The target is allantoinase from Acidobacteriota.

Target sequence: MARYTLVYGVRLIPEGTLRRVDDATLHLADGSTAGLTLHTFDGTIPQLRRSLDRSLDAFFDLLPGADRDDVETFGE

Starting binder sequence: SKYSFRKVPKGNILVLNMPLYEEDSDEPIPIGPIFMSDDGRPVEAFIPVSDDYTLIAQYLDKDGNYMAILEDKDGNEITVPFEELLRIILEARQ

In silico complex, binder last:
């Protein structure tokens, strides 16, 4: 089974402040920069999928005022 | 099919970047970045994935699953999960 390395970074920023993302650096509209904290996962594609899913769930669980029940549903 | 998006707190966007590396390579397979608005819609990214597809958006569904929206040469959009996106990219690099 082929193995890969996934580097993962996620950050929440105010709308309208992002100009560009360059690797782990966010270039903001005011000319400043902010960083993504990077995490590294090694594994097969199914293993990386699970690591990504868990990491995203954990990130959303930590957000102020976030709630999984607030996820909008489209379609029937 | 039904689609749901994880809600980004109002007034914000989510930035997600996740380069993928093959075992013996220091050159990434570019998968990100993703931008998601506070109404849960994906925001643009335009990254050629293969001769047949361009990655135009990415999002998280209501269960936290990464999903990618690809555009083919005819302008048709398809939505694929992370594993299928990686297969398309890896086959193109073959």

All structures and binding changes described here are a computational model's predictions, not experimental observations.

How would we characterise the effect of the binder substitutions K10P/I13F/P19Y?

Result: Favourable; predicted binding improves, and this variant becomes the parent, the design on which further substitutions are made. In the binder's first strand, F13 keeps the backbone hydrogen bond to target I13 and the packing against target I13, E15 and L18. Y19 keeps the backbone bond to target V7 but no longer packs against it, while loop position 10 has no lasting contact before or after. Replacing proline, which lacks a backbone NH, may help the strand pair, and binder E23 does gain a backbone bond to target R3. Still, no single substitution can take the credit.

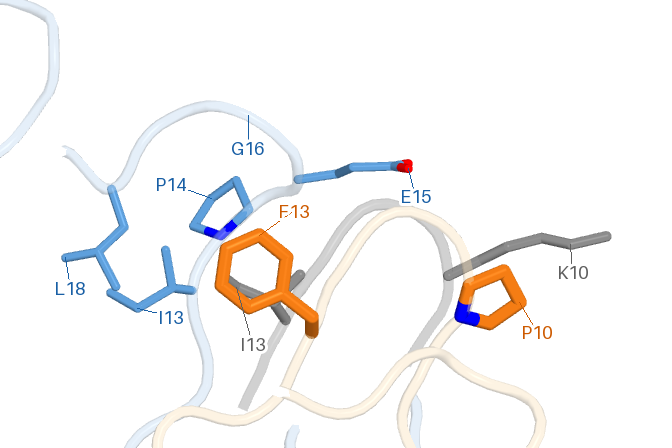
I13F and K10P near target I13, E15 and L18, with old side chains in gray, new ones in orange and target residues in blue. Here and below, any dashes link polar atoms that lie close in one sampled model; the text goes by what most predictions agree on, which may be fewer bonds.

Does F5N/E23L/L60S sacrifice binding strength?

Result: Yes, predicted strength is sacrificed, and the parent stays. Binder L60, in the fourth strand, rests against target L56, D57 and F60, whereas serine only grazes target D53. In the binder's loops, L23 loses the backbone bond to target R3, and N5 gives up already faint contacts. Removing hydrophobic cover from the target's helix is one plausible cause.

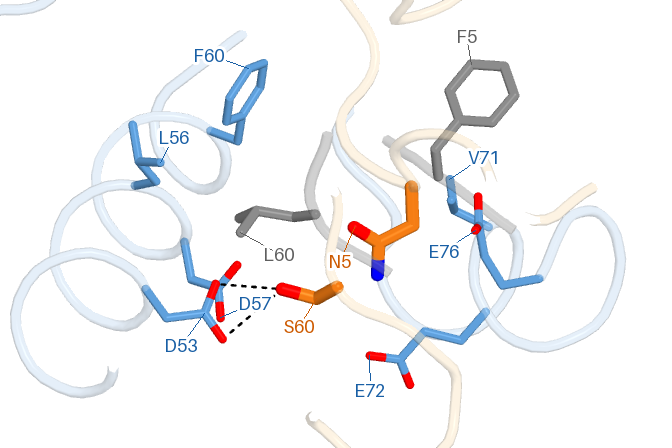
F5N and L60S, with target D53, L56, D57 and F60.

Might the L14K/E22M/E83G variant be expected to bind more poorly?

Result: Yes, far poorer binding is expected, and the binder cannot be placed reliably. In the parent, strand residue L14 sits among target V10, F59 and F60, loop residue E22 touches target Y4, and helix residue E83 forms a salt bridge with target R49. Lysine would bring charge into a hydrophobic cluster, while glycine would remove the bridge and could loosen the helix.

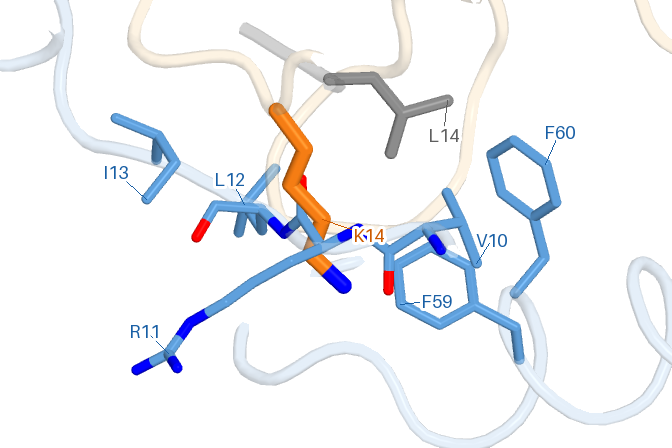
L14K laid onto the parent's pose, beside target V10, F59 and F60.

If we introduce R6N/L20M/K62L, should we expect the binder to improve?

Result: No, expect a decline. Binder loop residue R6 forms salt bridges with target D57 and D61 and leans on target F60; the shorter, neutral asparagine does neither. Strand residue M20 keeps target Y4 and adds target L6 and I45, but binder E23 lets go of target R3. Position 62 makes no stable contact either way. The lost loop contacts may outweigh the added packing.

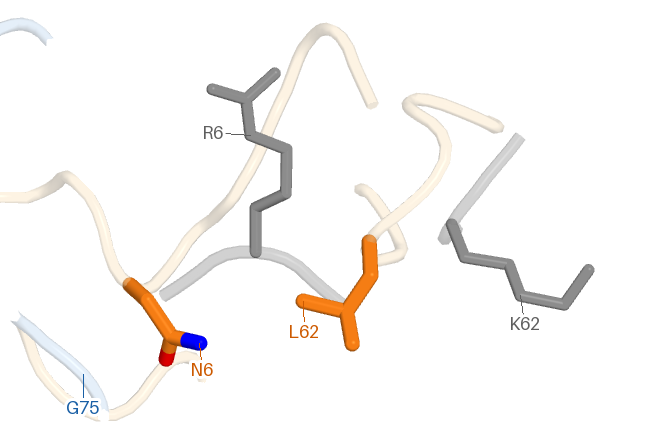
R6N and K62L, with the parent laid onto the new pose and target G75 drawn.

Does the L20K/E23D/P33V variant show enhanced predicted affinity over the parent?

Result: No, predicted affinity is greatly diminished, with no dependable model of the complex. The parent's L20 contacts target Y4, while its loop residues E23 and P33 meet target R3 and V21, respectively. A lysine at strand position 20 would lie near target L6 and L48, probably poor surroundings for a charge, though the other substitutions may contribute.

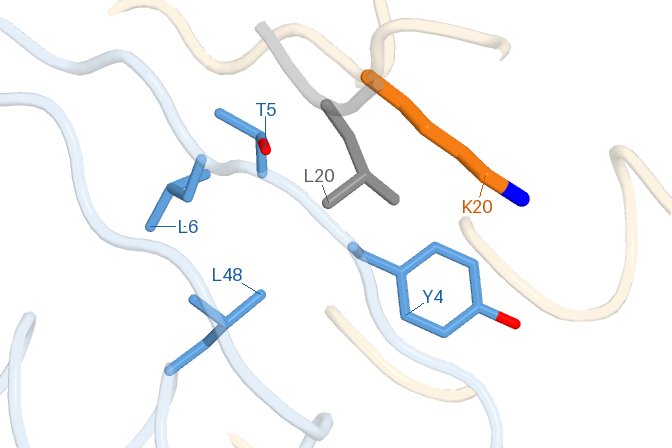
L20K laid onto the parent's pose, near target Y4, L6 and L48.

What effect does D52N have on binding to the target?

Result: Neutral; predicted binding is essentially unaltered, and the substitution is not kept. Neither aspartate nor asparagine in this binder loop holds a contact with the target, so the charge here appears to matter little.

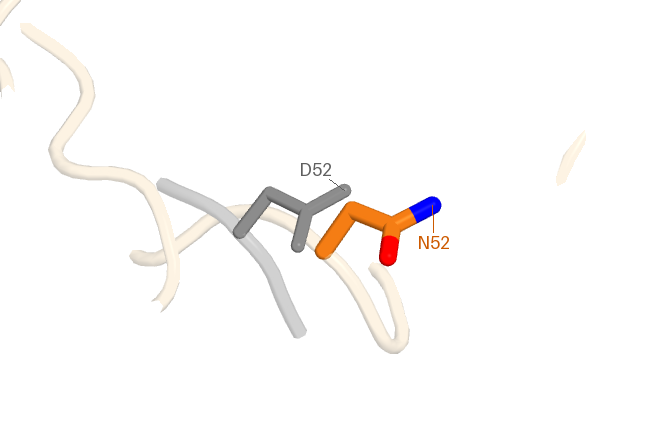
D52N, with no target residue close enough to be drawn.

Does N17E/K62R/L90K cost binding strength?

Result: Yes, the predicted cost is large. Binder position 17 keeps its strand pairing with target G9, but its hydrogen bond to the backbone of target D23 moves to A24. In the binder's helix, K90 only brushes target Y4, against which leucine packs. Binder R62 gains target E76, while binder L60 loses target L56. A negative charge near target D23 and weaker hydrophobic packing could both contribute.

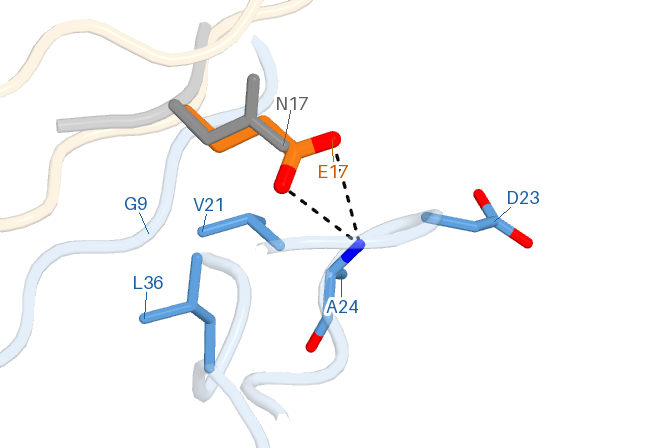
N17E among target G9, D23 and A24.

Might we expect the S4F/F82Y/L86F variant to bind less well?

Result: Yes, much weaker binding is predicted, and no trustworthy pose emerges. In the parent's helix, F82 nestles among target L6, L48, R49 and L52, and L86 meets target I45; the parent's loop residue S4 hardly reaches the target. This largely nonpolar patch may not accommodate tyrosine's hydroxyl or a bulkier side chain at 86.

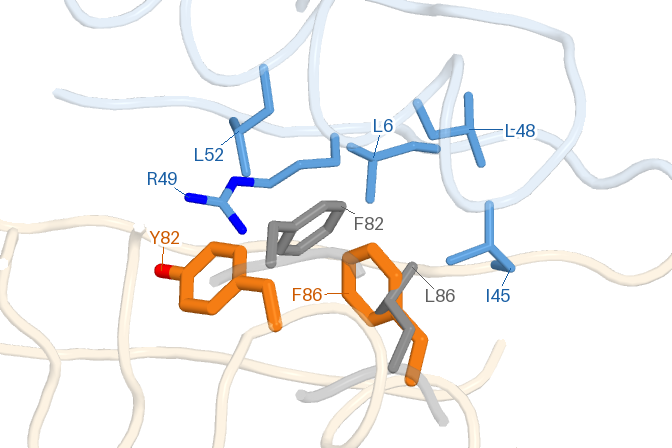
F82Y and L86F, with target L6, I45, L48, R49 and L52.

If we introduce F5L/G64D/Y66L, should we expect better binding?

Result: Yes, improvement is expected, and this variant becomes the parent. Binder loop position 5 and fifth-strand position 64 lose their marginal contacts. Binder Y66 packs against target L52 and L56 and has a backbone hydrogen bond with target D53, whereas L66 merely skims L52. Although binder R87 gains target I45, the changes are mostly losses, so the contacts do not explain the improvement.

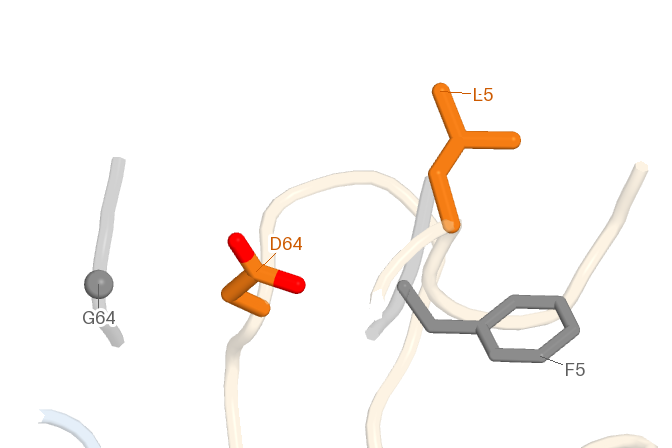
F5L and G64D, with no target residue near enough to appear.

Is the G11D/L20T/L86I variant predicted to have higher affinity than the parent?

Result: No, modelled affinity falls sharply, and the binder's placement is uncertain. The parent's G11, in the loop before the first strand, makes a backbone hydrogen bond with target E15. Aspartate could repel that glutamate and restrict the loop. The other substitutions put β-branched side chains at binder position 20, now only loosely engaged, and at 86, against target I45, so the cause remains open.

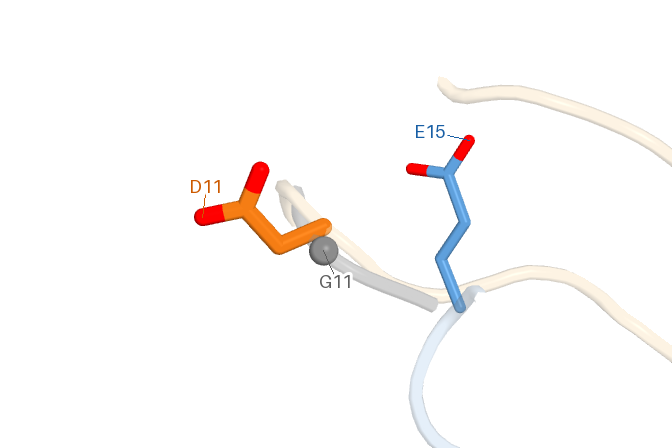
G11D beside target E15.

How would we describe the effect of R6K on binding?

Result: Unfavourable; predicted binding suffers. Like arginine, lysine in this binder loop forms a salt bridge with target D57 and lies against target F60. Elsewhere, binder E22 gains target Y4, and binder D38 approaches the like-charged target E15. That repulsion might matter, but the contacts at position 6 do not account for the decline.

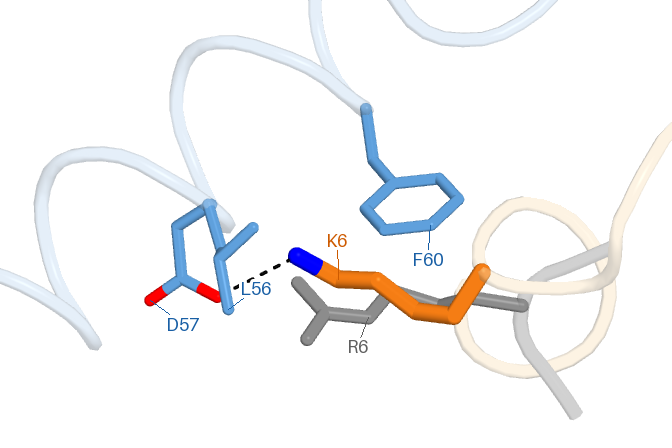
R6K, with target L56, D57 and F60.

Does G11E/L20Q/E23D give up binding strength?

Result: Yes, a great deal of predicted strength is lost, leaving no reliable structure to inspect. Binder G11 is again replaced by an acid next to target E15, and binder L20, lightly touching target Y4, T5 and L48, again becomes polar. Either could be responsible, as could shortening binder E23 near target R3.

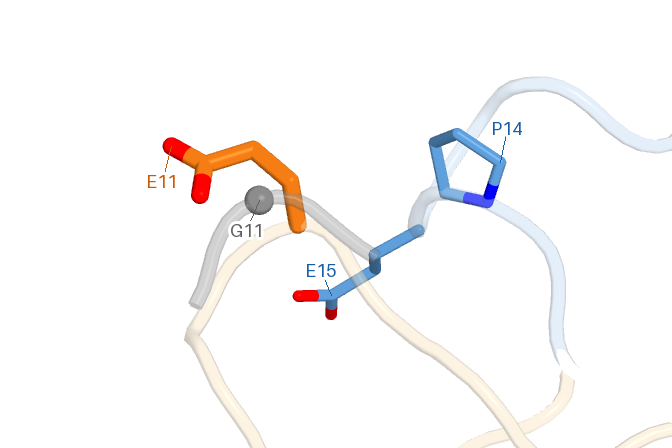
G11E beside target P14 and E15.

Might poorer binding be expected of the L14P/L20I/E83V variant?

Result: Yes, far poorer binding is expected, and the model settles on no convincing arrangement. Proline at binder position 14 could distort the pairing strand and would remove leucine's fit against target V10, F59 and F60. Valine at 83 cannot form the salt bridge to target R49. Any effect of the milder L20I cannot be separated from these.

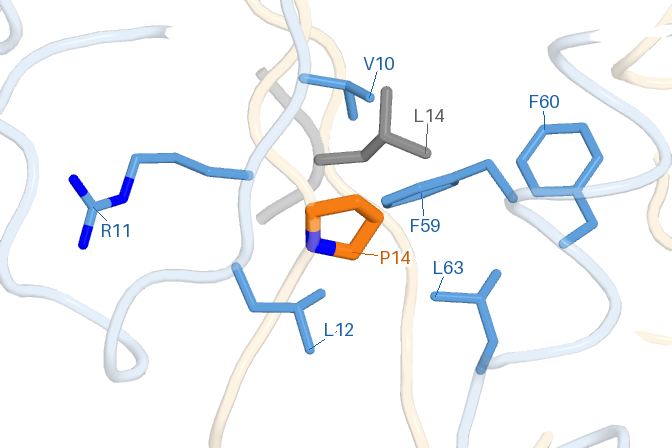
L14P among target V10, L12, F59 and F60.

If we introduce L60F, should we expect the binder to improve?

Result: Yes, improvement is expected, and the substitution is carried forward. In the parent, fourth-strand residue L60 reaches only target F60; phenylalanine reaches target L56 as well. Binder K7, P9 and L20 also pick up target F60, L63 and L6, respectively, while binder R6 loses its packing and its salt bridge to target D57. The gain belongs to this one substitution, probably because the larger ring covers the hydrophobic face of the target's helix more fully.

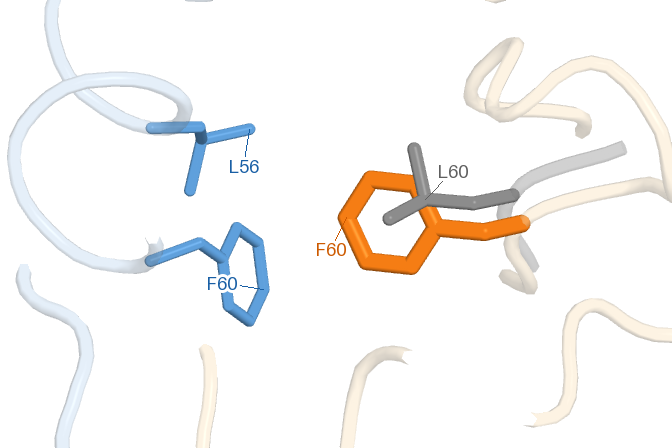
L60F against target L56 and F60.

Does the N17L variant show enhanced computed affinity over the parent?

Result: No, computed affinity is diminished. Binder L17 keeps the backbone pairing with target G9 and packs against target A24 and L36, but its side chain cannot hydrogen bond to the backbone of target D23. Binder L20 also loses target L6. Asparagine's well-placed polar contact seems worth more here than added nonpolar packing.

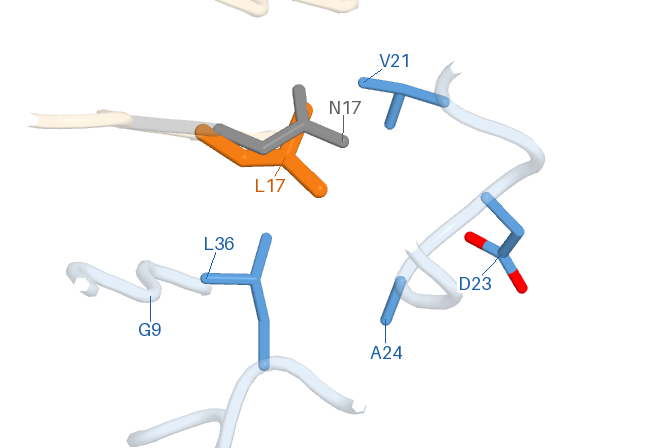
N17L, with target G9, D23, A24 and L36.

What does N17Y/E83I/E91W do to binding?

Result: Its effect is strongly unfavourable; predicted binding suffers badly, and the pose is unresolved. The variant removes both the amide that bonds to the backbone of target D23 and the carboxylate that pairs with target R49. It also puts a bulky tryptophan in the binder's helix beside target I45. Lost polar contacts and crowding are both plausible causes.

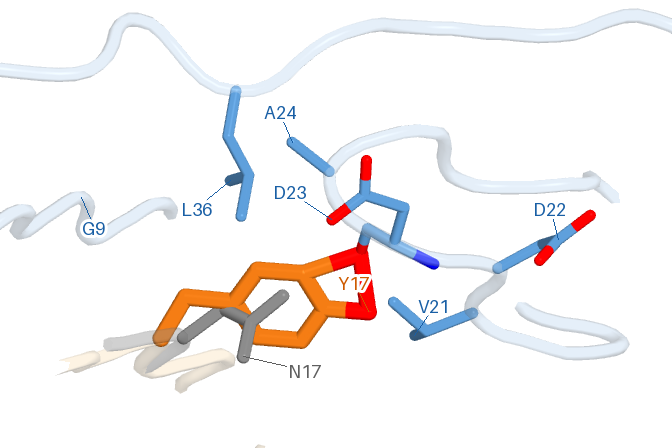
N17Y near target G9, D23, A24 and L36.

Does L20F/E22G/L86M sacrifice binding strength?

Result: Yes, predicted strength drops steeply, and the binder shifts on the target. Its strand position 20 moves from target L6 to Y4, and G22 loses a faint contact with Y4. Its helix position 86 leaves target I45 and L48 and only grazes Y4. Binder L14 and L16 lose target F60 and V10, respectively, while binder S4 and L5 gain target R49. Reshaping side chains at one end of the strand may thus disturb packing well along it.

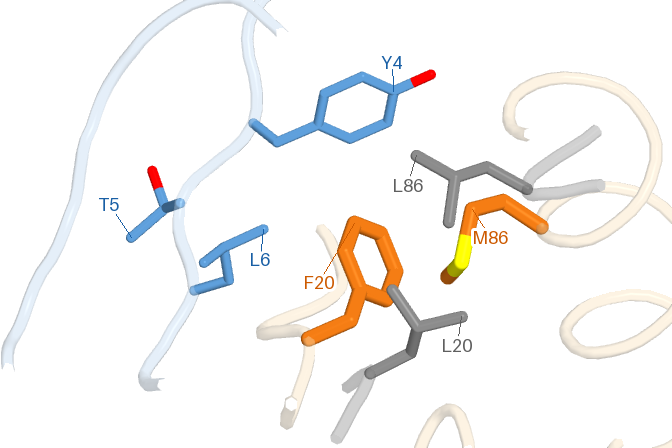
L20F and L86M, with the parent laid onto the new pose beside target Y4, T5 and L6.

Might the R6P/K7S/N12D variant be expected to bind more weakly?

Result: Yes, much weaker binding is expected. In the binder's loop, S7 loses lysine's contact with target F60, though P6 now touches that ring. At the start of the strand, D12 keeps target I13 and adds target L12 and P14. Binder P9 and L86 lose target L63 and L48, respectively. Removing positive charges and adding an acid near target E15 may hurt, but these mixed contact changes do not readily explain so large a decline.

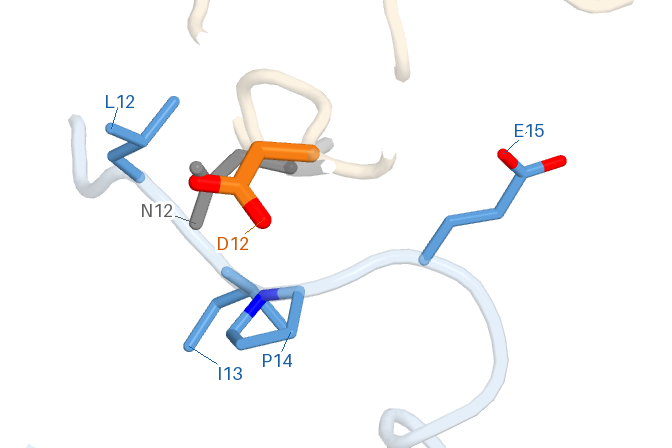
N12D, with target L12, I13, P14 and E15.

The best design overall carries F5L/K10P/I13F/P19Y/L60F/G64D/Y66L. It is predicted to bind far better than the starting binder, and its interface is modelled with confidence.

Final binder sequence: SKYSLRKVPPGNFLVLNMYLYEEDSDEPIPIGPIFMSDDGRPVEAFIPVSDDYTLIAQYFDKDDNLMAILEDKDGNEITVPFEELLRIILEARQ

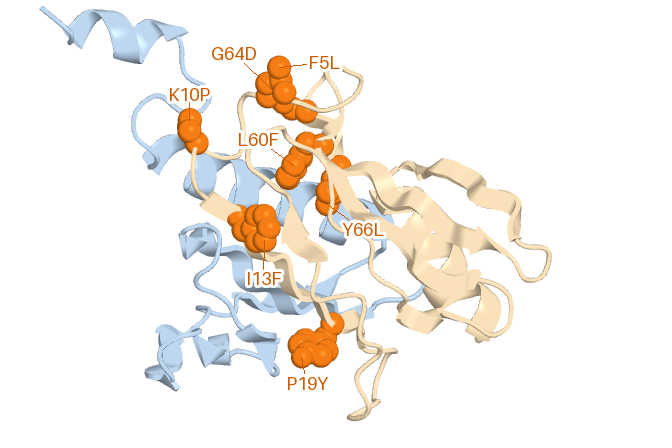
The whole final complex, with the target in pale blue, the binder in pale orange and side chains that differ from the start as orange spheres.

What, then, does this target want from a binder? The predictions favour an extended segment whose backbone, at binder positions 11, 13, 15, 17, 19 and 21, pairs with the target from E15 back to T5. Between these, hydrophobic binder residues L14, L16, M18 and L20 cover target L6, Y8, V10, F59 and F60. Single substitutions give the clearest preferences, both over leucine: asparagine at binder position 17, bonding to the backbone of target D23, and phenylalanine at 60, against target L56 and F60. The binder's helix adds nonpolar F82, L86 and L90 over target Y4, I45, L48 and L52, with the acidic E83 paired to target R49.

The predictions disfavour variants with charge or proline at binder position 14, acids at 11 or 12, bulkier residues at 82 and 86, or loss of E83 or L20. Those warnings come from combined substitutions, so they are less certain for any one position.